Q: What surface does this minibinder cover on its target, a carrier domain-containing protein?

The target sequence is: MTEAEVDERIRALIEPFNKKGVTITNDTTFANDLEFDSLTVMDFVAEIEDEFDIIISMNQQAEIETYGQLVTAVHKLQGS

The starting binder is: SHRAAVIAKLQKYLKFLSDLSNFIRRLEAKIAAGEGGDLPGQKRRLAKLLAREARYAGEIEDFIRNN

A: Two binder helices cover a mostly helical surface, where the target's hydrophobic Leu39, Met42 and Met58 lie among acidic residues, including Asp43, Glu49 and Glu63. All structures and effects on binding described here are computed, and none has been tested experimentally. Each variant is compared with the best design so far, called the reference.

Q: What happens with Lys15 to Thr in the binder's first helix and Arg55 to Tyr in its second?

A: Predicted binding is reduced. Lys15 only grazes target Ser38, while Arg55 forms a salt bridge with target Glu49 and rests against Ile55. The variant cannot be placed reliably, and neither edit can be singled out.

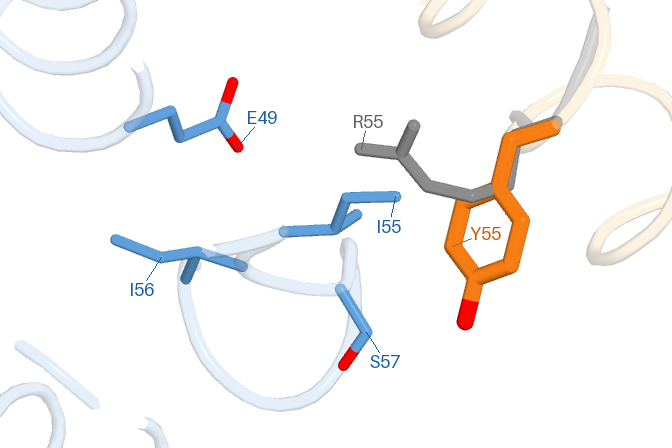
Arg55 to Tyr, with the old side chain gray, the new one orange, and target Glu49, Ile55, Ile56 and Ser57 blue. Only one of the repeated predictions is pictured each time, with dashes for its possible hydrogen bonds; the description keeps to bonds found in a majority of the models.

Q: And Arg55 to Trp alone?

A: Predicted affinity is far lower. The binding geometry is uncertain, but an uncharged ring presumably cannot replace the pairing with target Glu49.

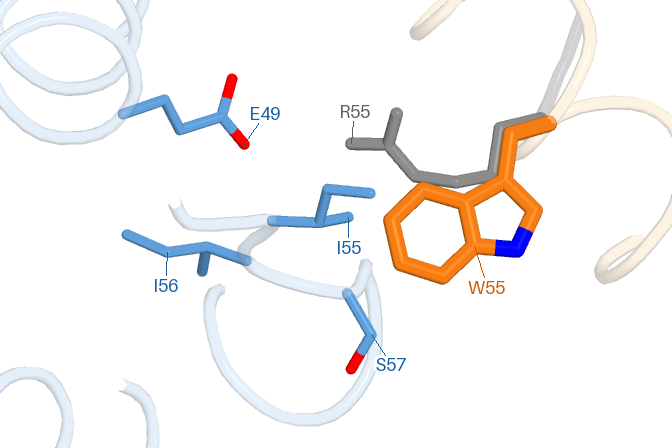
Arg55 to Trp, overlaid on the reference pose near target Glu49 and Ile55.

Q: What about Leu49 to Lys, in the second helix?

A: Predicted binding is greatly improved, and this variant becomes the reference. Leucine hardly reaches target Ala46, whereas lysine forms a salt bridge with target Asp43. That pairing apparently outweighs losses elsewhere, including binder Lys48's bridge to target Asp50.

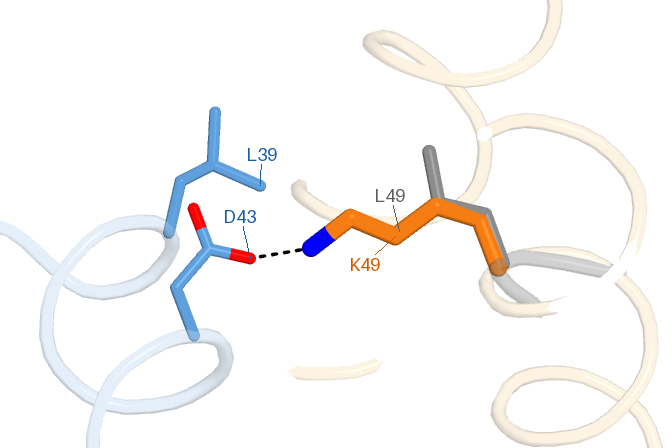
Leu49 to Lys near target Leu39 and Asp43, with the old binder overlaid on the new pose.

Q: How does Phe23 to Val fare in the first helix?

A: It scores below the reference. The ring lies against target Leu39, which the shorter valine scarcely reaches, suggesting that size matters here. Binder Arg45 also loses its salt bridge to target Asp43.

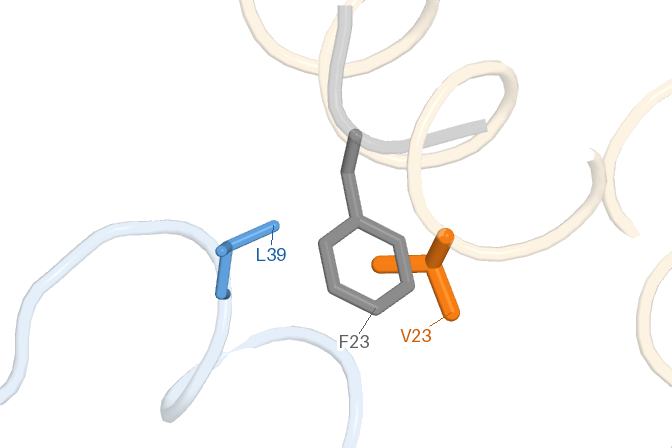
Phe23 to Val beside target Leu39.

Q: What does Arg55 to Leu do?

A: It is predicted to be very damaging. No reliable pose emerges, though losing the charge that pairs with target Glu49 is a likely cause.

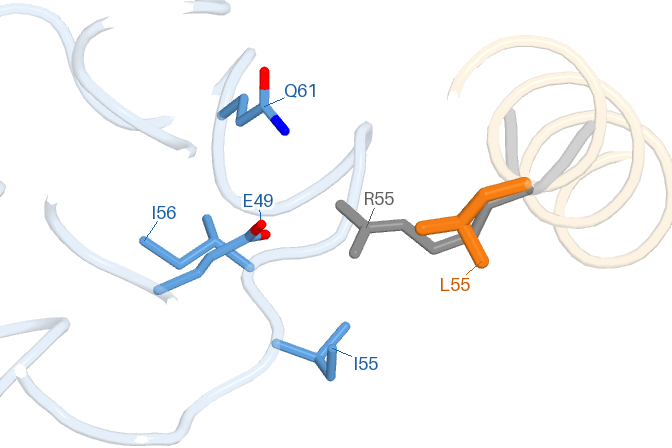
Arg55 to Leu, overlaid on the reference pose near target Glu49 and Ile56.

Q: And Arg52 to Asn, a helical turn away?

A: This variant is expected to be a much weaker binder. Arg52 touches target Ala46 and also pairs with Glu49. The variant's placement is uncertain, but short, neutral asparagine cannot supply that salt bridge.

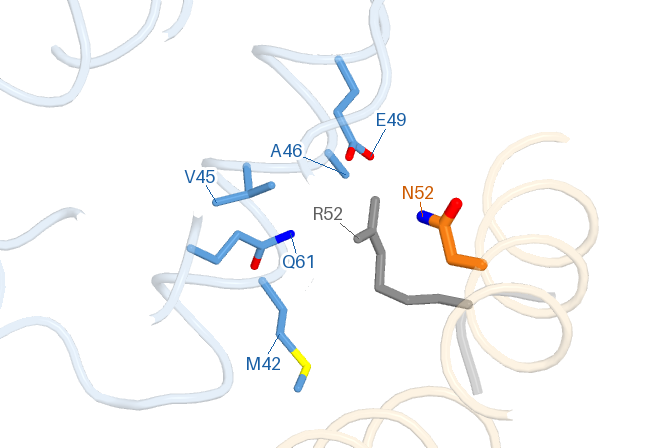
Arg52 to Asn near target Met42, Ala46 and Glu49.

Q: What about Lys9 to Arg, in the first helix?

A: Predicted affinity is higher, so Arg9 joins Lys49 in the reference. A hydrogen bond to target Asn59 gives way to contact with Ala62 and a salt bridge with Glu63, plausibly through arginine's longer reach. Binder Phe16 also gains contact with target Val41.

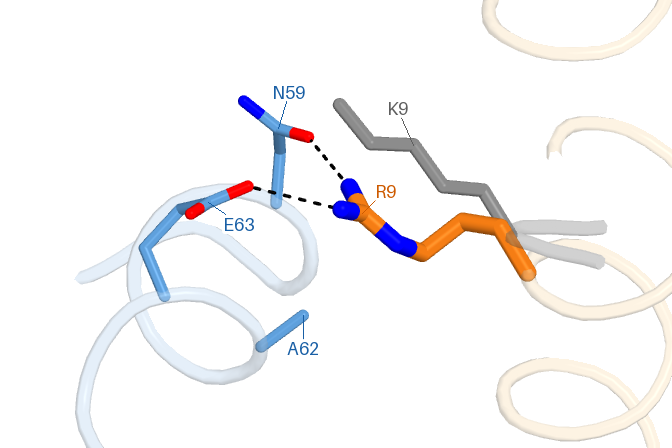
Lys9 to Arg beside target Asn59, Ala62 and Glu63.

Q: How does Arg55 to Met compare?

A: It scores far below the reference, where Arg55 pairs with target Glu49 and hydrogen-bonds to the Ile56 backbone. Methionine is long but offers neither interaction, which is a probable explanation, though its pose is unresolved.

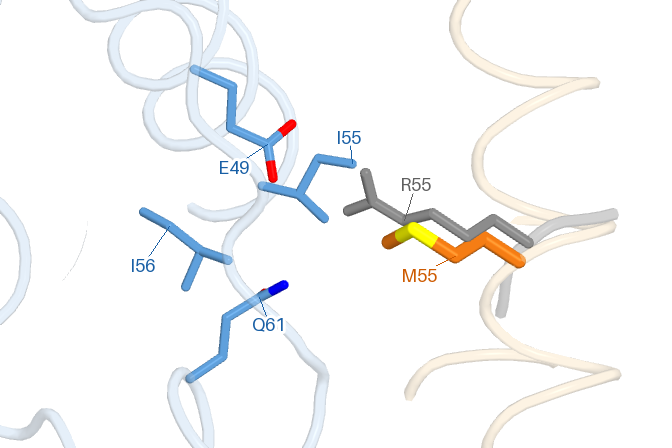
Arg55 to Met near target Glu49 and Ile56.

Q: What if Tyr13 to Phe, in the first helix, accompanies Arg55 to Leu?

A: Predicted binding is reduced. Phe13 still sits against target Met58 but loses tyrosine's hydrogen bonding to Asn59, and Leu55 makes no lasting contact. This variant alone cannot separate the two effects.

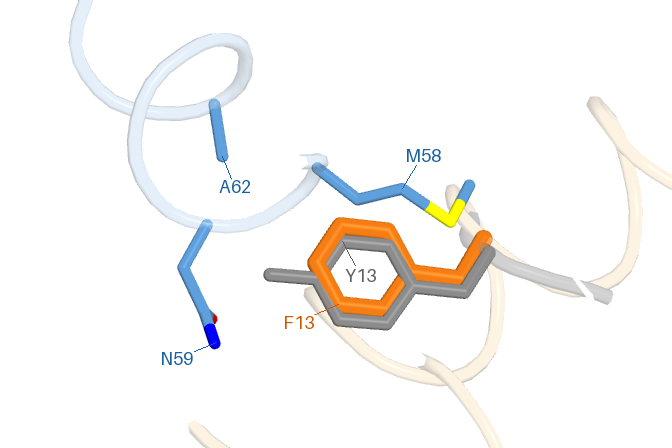
Tyr13 to Phe beside target Met58, Asn59 and Ala62.

Q: And Arg9 to Pro?

A: Predicted affinity is lower. Proline gives up arginine's contacts with target Ala62 and Glu63, and it may also disturb the helix.

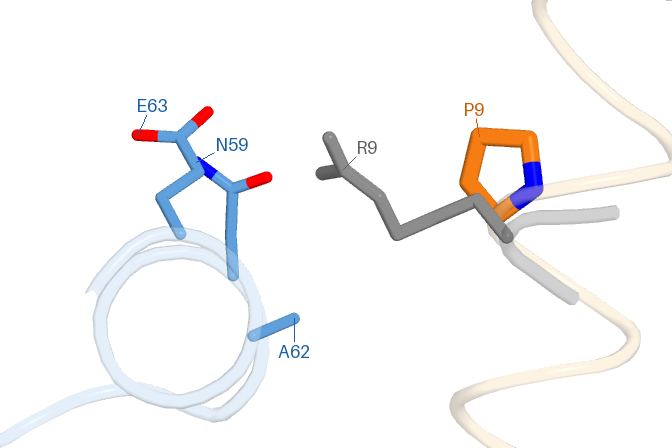
Arg9 to Pro near target Asn59, Ala62 and Glu63.

Q: What comes of Arg52 to Tyr with Arg55 to Ser?

A: Together they are predicted to be highly damaging. The binder shifts, with Tyr52 settling against target Ser57 and Met58 and Ser55 finding no steady partner. Neither position now pairs with target Glu49, and the new packing apparently cannot compensate.

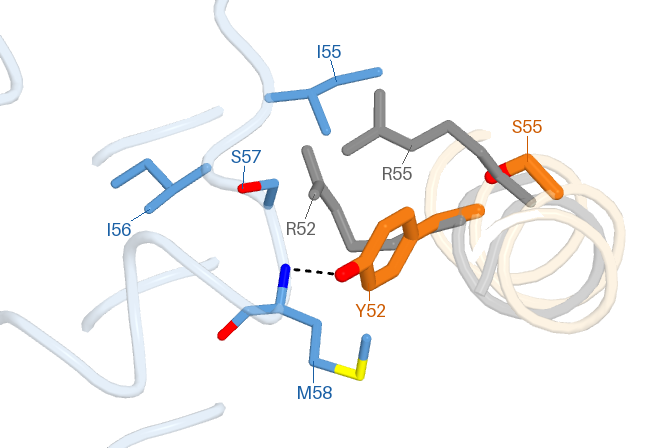
Arg52 to Tyr and Arg55 to Ser near target Ser57 and Met58, with the old binder overlaid on the new pose.

Q: What about Asp19 to Leu, in the first helix?

A: Predicted binding is sharply reduced. Leucine trades a hydrogen bond with target Ser38 for contact with Met42, and binder Arg9 loses its hold on target Ala62 and Glu63. The serine seems to need a polar partner.

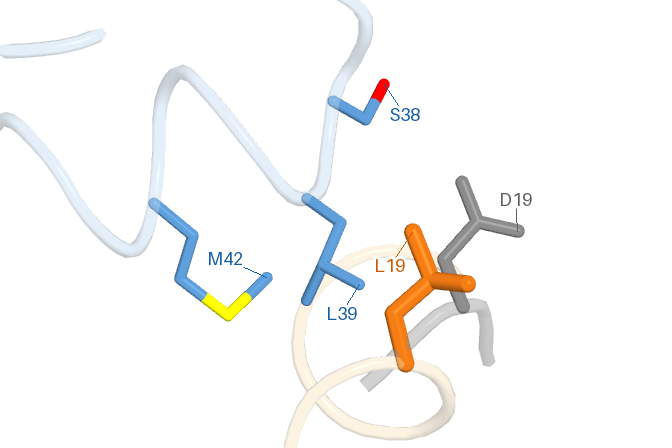
Asp19 to Leu near target Ser38, Leu39 and Met42.

Q: And Asp19 to Pro with Leu20 to Val?

A: The variant scores far below the reference. Pro19 still touches target Ser38 and Val20 still touches Met42, but the hydrogen bond to Ser38 disappears, as does binder Phe16's contact with Ser38, Val41 and Met42. Helix strain from proline may contribute, although neither edit is isolated.

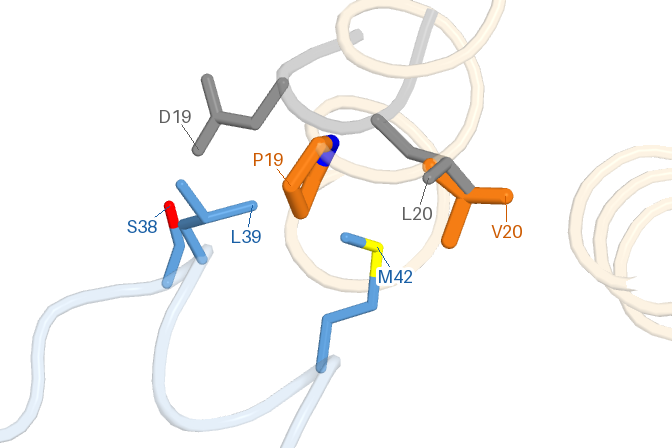
Asp19 to Pro and Leu20 to Val beside target Ser38 and Met42.

Q: How does Arg52 to Lys fare?

A: Predicted affinity is much lower. Lysine keeps the salt bridge to target Glu49, but the binder shifts and its Arg9 no longer pairs with target Glu63. Charge alone seems insufficient, and arginine's reach and broad, flat tip may help set the pose.

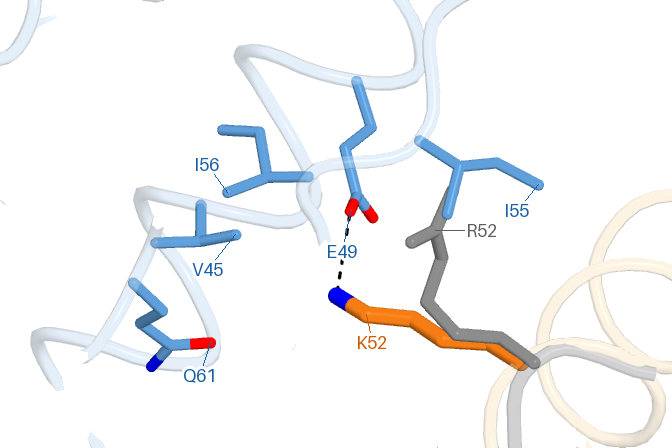
Arg52 to Lys near target Val45 and Glu49, with the old binder overlaid on the new pose.

Q: What does Arg55 to Leu do alone, now that the reference carries Arg9?

A: It is again expected to give a much weaker binder. The links to target Glu49 and the Ile56 backbone vanish, along with Arg9's contacts with target Ala62 and Glu63. The drop is milder when Tyr13 to Phe is included, so that edit may soften the loss.

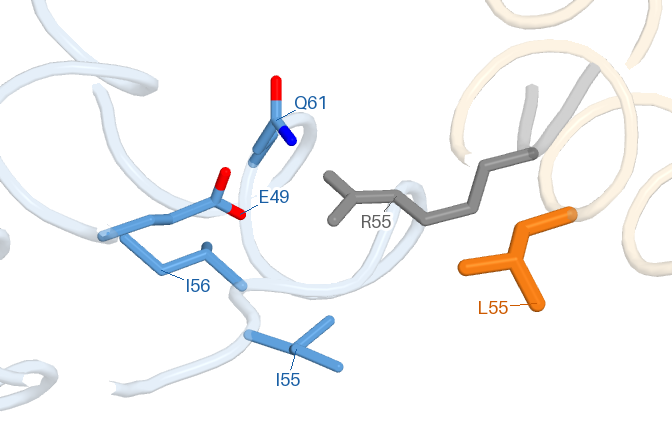
Arg55 to Leu near target Glu49, Ile55 and Ile56.

Q: What about Phe16 to Trp with Leu20 to Tyr, both in the first helix?

A: Predicted binding is reduced. Trp16 keeps contact with target Met42 and Met58 while exchanging Ser38 and Val41 for Gln61 and Ala62. Tyr20 meets Met42, as leucine does, so the contacts offer no clear explanation.

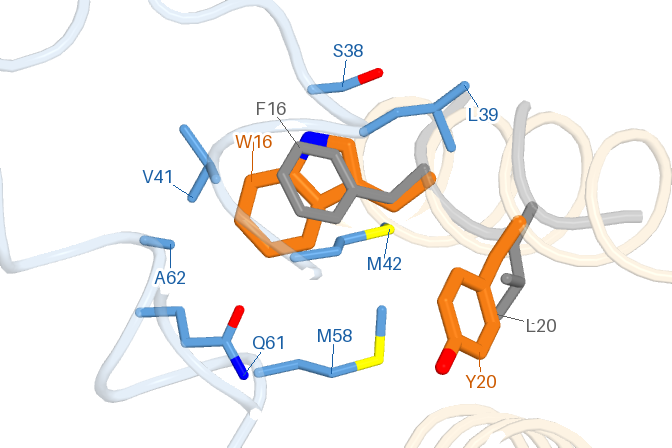
Phe16 to Trp and Leu20 to Tyr among target Met42, Met58, Gln61 and Ala62.

Q: And Phe16 to Trp with Phe23 to Tyr?

A: This pair is predicted to be advantageous and is carried forward. Trp16 again spans target Met42, Met58, Gln61 and Ala62, and Tyr23 stays against Leu39, although binder Arg9 loses its bridge to target Glu63. The larger ring may suit this patch, but tryptophan also appears in the preceding, lower-ranked variant, and neither edit can take the credit alone.

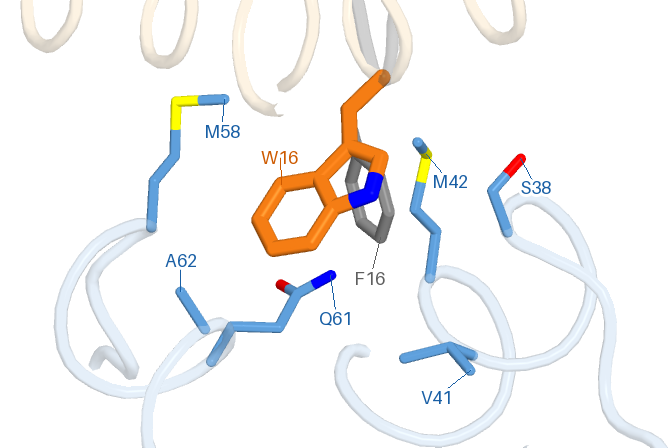
Phe16 to Trp among target Met42, Met58, Gln61 and Ala62.

Q: Which design ranks best overall?

A: The one combining Lys9 to Arg, Phe16 to Trp, Phe23 to Tyr and Leu49 to Lys. Its predicted affinity is far higher than the starting binder's, and its interface is modelled with confidence.

Its sequence is: SHRAAVIARLQKYLKWLSDLSNYIRRLEAKIAAGEGGDLPGQKRRLAKKLAREARYAGEIEDFIRNN

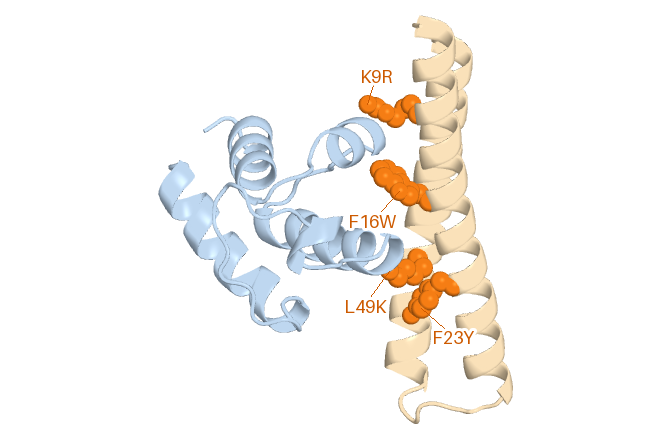
The final complex, with the target pale blue, the binder pale orange and side chains that differ from the start as orange spheres.

Q: What does this target want from a binder?

A: The predictions favor positive charges on the second helix: Lys49 facing target Asp43, and arginines at 52 and 55 facing target Glu49. They also favor aromatic and hydrophobic cover, with binder Tyr13, Trp16, Leu20, Tyr56 and Ile60 over the target's Met42 and Met58 patch, and a ring at 23 against target Leu39. Polar contacts complete the interface: binder Asp19 hydrogen-bonds to target Ser38, Glu59 to the target's Met58 backbone, and Arg9 to target Asn59.

The predictions argue against uncharged residues at binder position 55, replacing Arg52 even with lysine, giving up the hydrogen bond at 19, shrinking the side chain at 23, or putting proline at the first helix's contact positions.